The binder, an antibody Fv, covered a stretch of β-strands, their adjoining loops and the face of a neighboring helix on a PilZ domain-containing protein from Pseudoxanthomonas. The structures were computed, and each effect on binding came from a computational assessment of the interface, not from an experiment.

Target: MQPSAGAATLDIVMKNAQQTLPERFAWHRTPAGYDLRLDDVTIAEVRPLNTGLVLRMLVRGGDIAPFEMVVRCEERAIGWATQWTRQRAGMLCRHVDRQRMDVALPSLVVETTALAVAV

Starting design: VH: EVQLVQSGAEVKKPGASVKVSCKASGYNITDLWTHWVRQAPGQGLEWIGGISPYDGETYYRRKFQGRVTMTADTSTSTVYMELSSLRSEDTAVYYCARLGVSSDKPTRAFGYWGQGTLVTVSS VL: DVQVTQSPSSLSASVGDRVTITCRSSQSLEDPLGNNALSWYLHKPGKAPQLLIYDASNRASGVPDRFSGSGSGTDFTLTISSLQPEDFATYYCLQMESSPYTFGQGTKVEIK

A model of the two together, with the target as the first chain:
């Protein structure tokens, strides 16, 4: 079983993932790996391990808790995170927008919906 | 190779606190969350929560919120779980656990466990 | 929260018997890639739990092939094709699709 794709194949994977995602979401290649961002908020990251990769889903709030999984290659990690995000895009946007409202008006907001928010 | 080594058994009185350590080797603890699971006598396994040593973020099962604190010391590759206001029903073996298997599939399973720490709460 | 329920709670069996344990989830455990975030563990008193099966059907490294897992969505099965003396233990399923992660209540396999 092939564990990973070459650089040209990963460019295609990234382009296809980007075409699947709503406008506010984007994958970014970084020196440490890959970030999925909603606007300027990193909501997922892909990072190397000794025996594969870790995919971390970082968003908290509502019924969402952060979680992670070991994944064998970049294509699977990016694919999984893209599909998970697409299925929940509206809720993720509302969550991030609510977080920004809390920061913008901290003295006027009761943190009843910010359960498990870490950042 | 991945290893998780826990601190020794503890005997505590009701109302006290206990702090259990989990020292990791064979990987960088900032790479992954460390989870805690317990088993009371005659009971099943129960997930308590987890911590990301990367940024110190924690997630606790609701029943433990307010009594559990998880921390990490990356310089010693050690994760801690502290449980306060102990009750007799907190008597259990406490395990730390980490994700991973030797596999080429996506994995959400605890493949690596500490040896367990018995905490006994008695009058 | 996702609930997982094991059946039976206990069973008595002899060496060589075929044993089947089920785990039912209150919600689908299928992830976006079609894998199921359901794992099976063996646990003996005084020892750490041991991973047997991950993603519903994959044996962990070093686990004998008499252990097999099957199922998808909400219904999962662990099968031990021919019990050995070292297999008398308590077995747990664990879902990791949604936090909080939840174990089944356990199935104790006892010697008859």
């Amino acid at each position: 079983m092939q564990p990973s794709a070459g650089a040209a194949t990963l460019d295609i994977v990234m382009k296809n993932a980007q075409q699947t995602l709503p406008e506010r979401f984007a994958w970014h290649r970084t020196p440490a790996g890959y970030d999925l961002r909603l606007d300027d908020v990193t909501i997922a990251e892909v990072r190397p391990l000794n025996t594969g990769l870790v995919l971390r889903m970082l968003v908290r709030g509502g019924d969402i808790a952060p979680f992670e999984m070991v994944v064998r290659c970049e294509e699977r990690a990016i694919g999984w995170a893209t599909q998970w995000t697409r299925q929940r895009a509206g809720m993720l946007c509302r969550h991030v927008d609510r977080q920004r409202m809390d920061v913008a008006l901290p003295s006027l907001v009761v943190e009843t919906t910010a359960l498990a928010v870490a950042v | 190779e991945v290893q998780l080594v826990q601190s020794g058994a503890e005997v505590k009185k009701p109302g006290a606190s206990v702090k259990v350590s989990c020292k990791a080797s064979g990987y960088n603890i900032t790479d992954l969350w460390t989870h805690w699971v317990r088993q009371a006598p005659g009971q099943g396994l129960e997930w308590i929560g987890g911590i990301s040593p990367y940024d110190g973020e924690t997630y606790y099962r609701r029943k433990f919120q307010g009594r559990v604190t998880m921390t990490a010391d990356t310089s010693t590759s050690t994760v801690y779980m502290e449980l306060s206001s102990l009750r007799s029903e907190d008597t259990a073996v406490y395990y730390c656990a980490r994700l991973g298997v030797s596999s080429d599939k996506p994995t959400r399973a605890f493949g690596y466990w500490g040896q367990g720490t018995l905490v006994t709460v008695s009058s | 929260d996702v609930q997982v329920t094991q059946s039976p709670s206990s069973l008595s069996a002899s060496v060589g018997d075929r044993v089947t344990i089920t785990c039912r989830s209150s919600q689908s455990l299928e992830d976006p890639l079609g894998n199921n975030a359901l794992s099976w563990y063996l646990h003996k008193p005084g020892k750490a739990p041991q991973l047997l099966i991950y993603d519903a059907s994959n044996r962990a490294s070093g686990v004998p092939d008499r252990f097999s897992g099957s199922g998808s969505g909400t219904d999962f099965t662990l099968t031990i094709s021919s019990l050995q003396p070292e297999d008398f233990a308590t077995y747990y399923c664990l879902q990791m699709e949604s936090s909080p992660y939840t174990f089944g209540q356990g199935t104790k396999v006892e010697i008859k």

Numbering is sequential along each chain and follows no antibody scheme. Binder residues are marked VH or VL, and unmarked residues belong to the target.

The first mutant combined VH D31Y, VH L99F and VL P32L. VH D31 had rested on L49, with a backbone hydrogen bond to R56, while VH L99 lay against E68, M69 and V70, and VL P32 against W80, Q83 and W84 of the helix. The calculation disfavored this mutant relative to the start. No reliable pose emerged, and although each swap added bulk at an existing contact, none could be blamed individually.

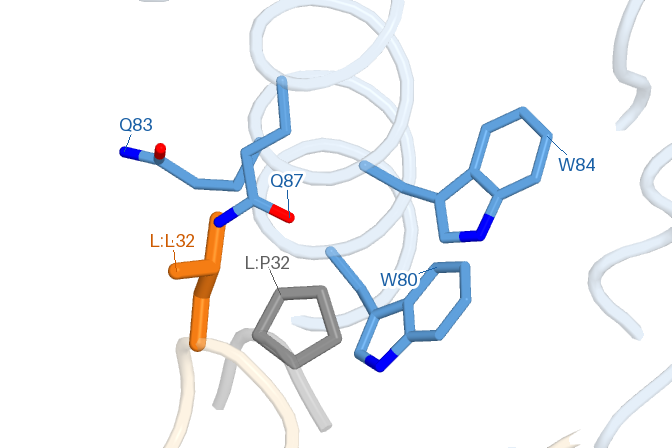
VL P32L is laid onto the earlier pose near W80, Q83, W84 and Q87, with the old side chain gray, the new one orange and target residues blue. Throughout, dashed lines are the polar contacts of just the one model drawn; the discussion ignores those that don't recur across predictions.

VH L32A, VH Y59P and VH T107Y were also made together on the starting design. VH L32 had touched L49, V54 and E68, VH Y59 had met R60, A65 and P66, and VH T107 had shared a main-chain hydrogen bond with V70. This mutant was disfavored too, and could not be placed with confidence. Lost nonpolar contact or a backbone strained by proline may have contributed.

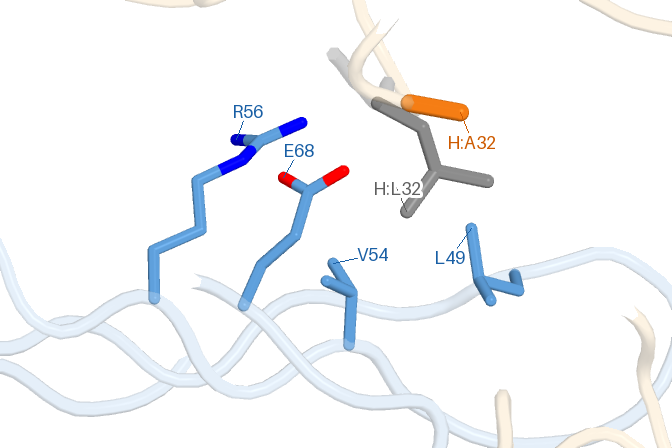
VH L32A is overlaid on the earlier pose beside L49, V54, R56 and E68.

VH R108L changed a CDR-H3 arginine that lay against F67 and M69. The calculation disfavored the swap and left its binding mode uncertain. Leucine might seem a natural partner for these nonpolar residues, but arginine's longer reach or its charge may have mattered.

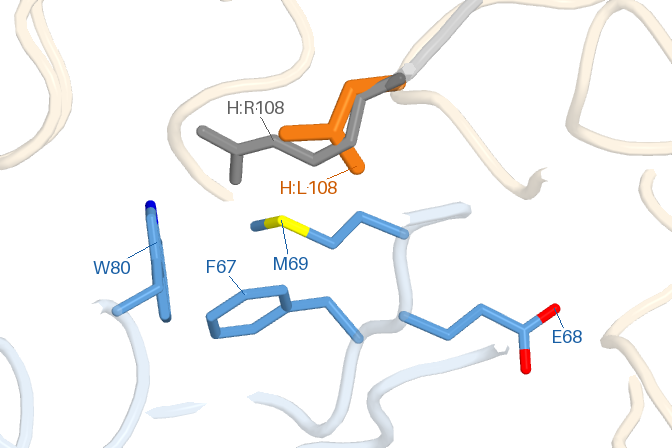
VH R108L is set on the earlier pose with F67, E68, M69 and W80.

Another mutant joined VH D31E, at the contact with L49 and R56, to VH R108H, beside F67 and M69, and VL L33F, where leucine had leaned on W80. It was disfavored against the start. With no trustworthy pose the cause stayed open, though losing VH R108 was a plausible part of it.

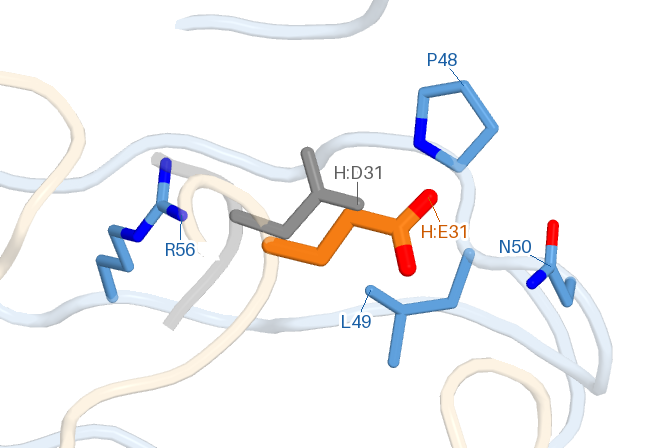
VH D31E is placed on the earlier pose near P48, L49, N50 and R56.

VL L29V shortened a CDR-L1 residue that did not consistently touch the target. The mutant came out disfavored, with no dependable pose. Contacts did not explain this, but the leucine may have supported the loop that presented VL D31, VL P32 and VL L33 to W80.

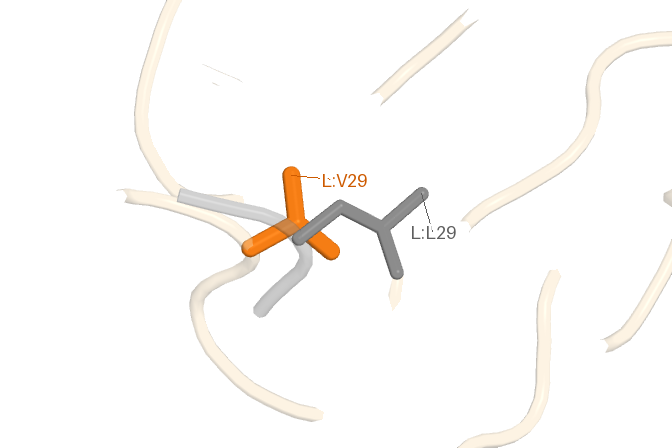
VL L29V is shown with no target residue near enough to draw.

In VL P32F, the proline against W80, Q83 and W84 was replaced on its own. The calculation disfavored this, so the start remained the best design so far. No convincing pose was found. Proline's compact, rigid ring probably fitted the helix better than a larger side chain, which would also agree with the mutant containing VL P32L.

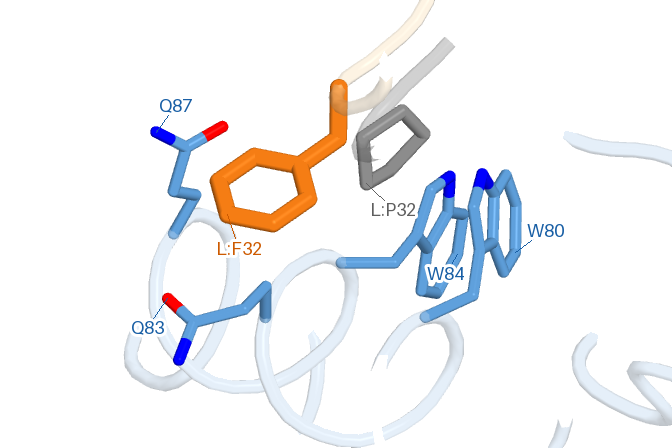
VL P32F appears beside W80, Q83, W84 and Q87.

VH S102F altered a CDR-H3 serine that lacked any consistent target contact. It was strongly favored by the calculation and became the best design so far. The phenylalanine settled against L49, T51, G52, V70, V71 and R72 and formed a backbone hydrogen bond to R72, while neighboring VH S103 gained a main-chain bond with the same residue. Covering this partly nonpolar patch likely buried more surface and anchored the loop.

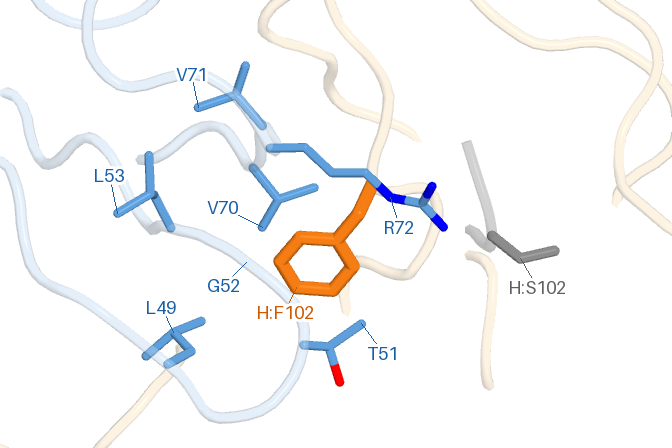
VH S102F is shown among L49, T51, G52, V70, V71 and R72, with the old binder laid onto the new pose.

On that background came VH P53V, VH D55N and VL A37Q, all at positions with no lasting hold on the target. The calculation favored the trio, which was carried forward with VH S102F. VH V53 still had no regular partner, VH N55 grazed L58, and VL Q37 just reached M69. Elsewhere, VH Y54 gained contact with E45 and VH E57 with P66. A subtle adjustment of CDR-H2 may have helped, but no single swap could be credited.

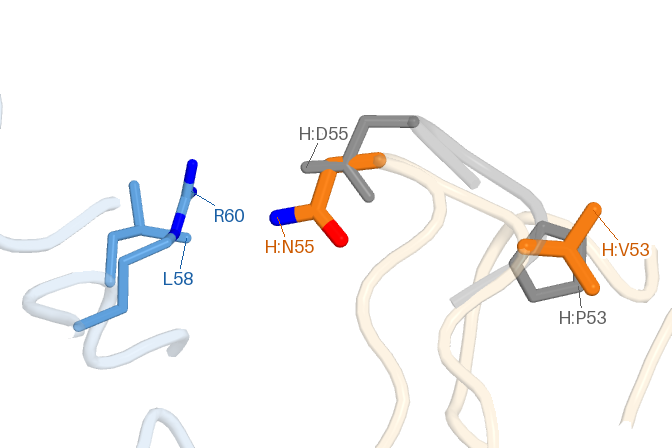
VH D55N and VH P53V are drawn with L58 and R60.

The next mutant carried VH L32I, VH Y54Q and VH R108E. The leucine had touched L49, V54 and E68, the tyrosine had hydrogen-bonded to E45 and lain against E45 and R56, and the arginine had covered F67 and M69. Compared with the best design so far, it was strongly disfavored. The modelled binder shifted, bringing VH I32 against R88, VH Q54 against A89 and G90, and VH E108 into a salt bridge with R88. Other binder residues lost contacts with L49, A65 and P66. Reversing a charge near the acidic E68 may have contributed, although that swap was not tested alone.

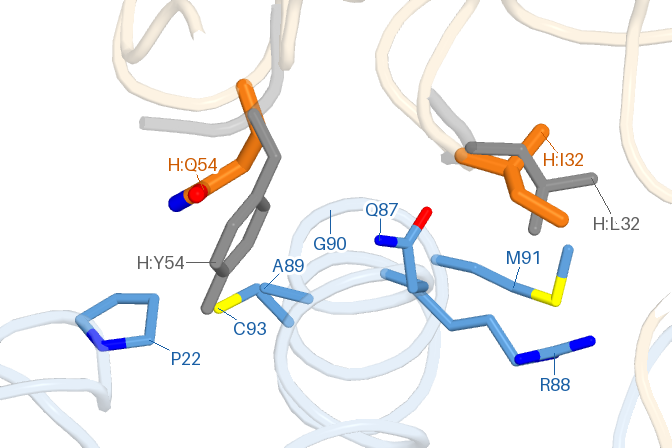
VH L32I and VH Y54Q are shown near R88, A89 and G90, with the old binder laid onto the new pose.

VH L99Y put an aromatic ring where leucine had met E68, M69 and V70. The calculation neither favored nor disfavored it, and leucine was kept. Tyrosine touched E68 and V70 but no longer M69, so its extra size apparently offered no net gain.

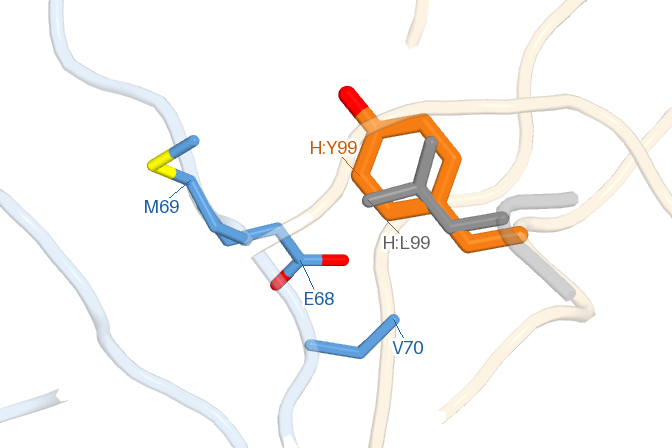
VH L99Y is pictured with E68, M69 and V70.

VH Y54S removed the ring that lay on E45 and R56 and hydrogen-bonded to E45. Predicted binding was essentially unchanged, and the swap was not retained. Serine only brushed R56 and VH E57 lost P66, but VH T30 gained a backbone hydrogen bond to R56 and VH L32 reached V70. These gains may have offset the losses.

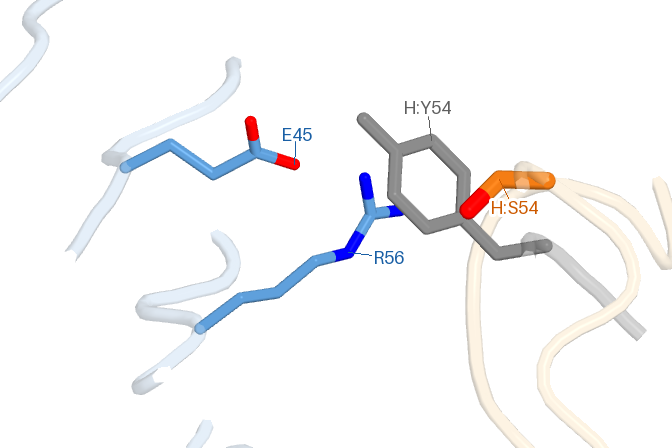
VH Y54S is seen next to E45 and R56.

VH F102V trimmed the side chain that, in the best design so far, covered L49, T51, G52, V70 and R72. The calculation was indifferent, so phenylalanine stayed. Valine kept T51, V70 and R72 along with the backbone bond to R72, and VH G26 gained a backbone bond to N50. A smaller nonpolar group thus seemed sufficient here.

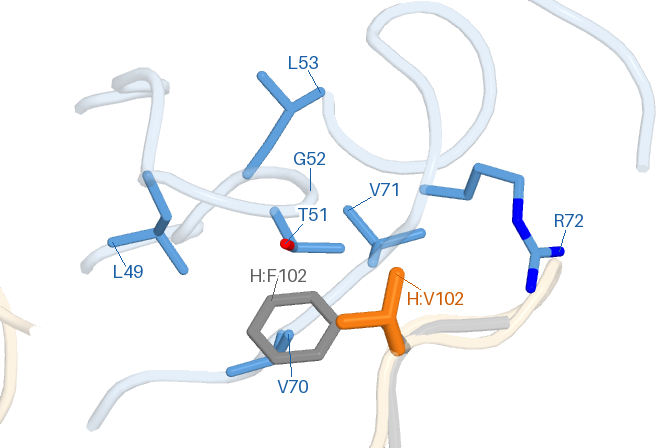
VH F102V is drawn among L49, T51, G52, V70 and R72.

VL S99A took the hydroxyl from a CDR-L3 serine that skimmed A65. The result was neutral, and serine was retained. Alanine touched A65 just as lightly, while VH R108 added contact with E68. The hydroxyl probably contributed little at this margin.

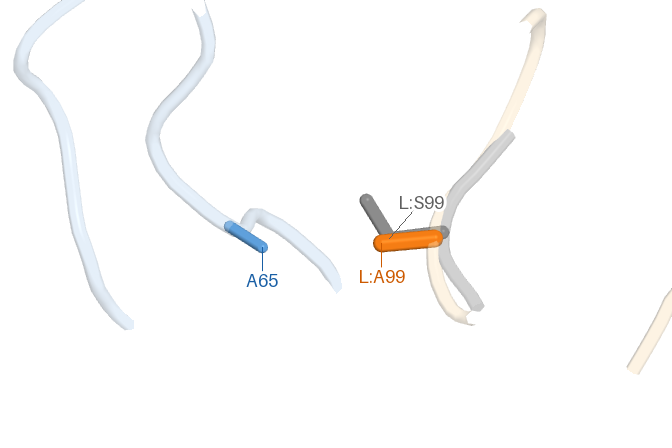
VL S99A is shown beside A65.

VH K105P replaced a CDR-H3 lysine in faint contact with V70 and V71. The calculation strongly disfavored the mutant. Proline found no regular partner on the target, although VH D104 gained a salt bridge to R76. Such small contact changes did not account for the result. Proline, which restricts the backbone and lacks an amide hydrogen, may have disturbed the loop's shape.

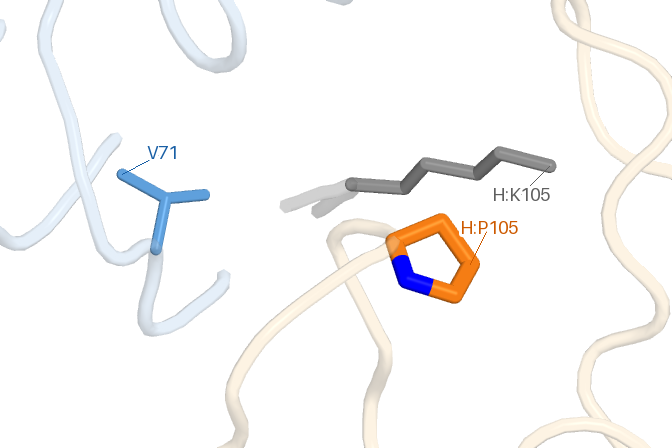
VH K105P is shown near V71.

The best design overall carried VH P53V, VH D55N, VH S102F and VL A37Q. It was strongly favored over the start, and its interface was predicted with confidence.

Final design: VH: EVQLVQSGAEVKKPGASVKVSCKASGYNITDLWTHWVRQAPGQGLEWIGGISVYNGETYYRRKFQGRVTMTADTSTSTVYMELSSLRSEDTAVYYCARLGVFSDKPTRAFGYWGQGTLVTVSS VL: DVQVTQSPSSLSASVGDRVTITCRSSQSLEDPLGNNQLSWYLHKPGKAPQLLIYDASNRASGVPDRFSGSGSGTDFTLTISSLQPEDFATYYCLQMESSPYTFGQGTKVEIK

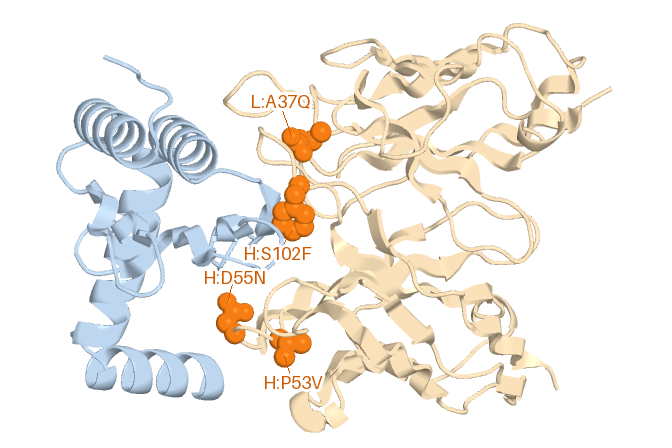
The final complex has the target in pale blue, the binder in pale orange and the side chains that differ from the start as orange spheres.

On this target, the predictions favored a CDR-H3 running along V70 to R72, held by backbone hydrogen bonds from VH F102, VH S103 and VH T107. The clearest gain came from a nonpolar side chain at VH 102, where phenylalanine and valine served about equally. Arginine was preferred at VH 108 against F67 and M69, and proline at VL 32 against the W80 helix, flanked by VL D31 and VL L33. The best model also kept nonpolar VH L32 on L49 and V54, aromatic VH W33 on P66 and E68, and acidic VH E57 paired with R60, though none of these was tested alone.

Tyrosine at VH 99, serine at VH 54 and alanine at VL 99 were tolerated. The predictions argued against bulk at VL 32, replacing VH R108, valine at VL 29 and especially proline at VH 105. Those last two positions suggested that a loop residue could matter even with little or no contact of its own.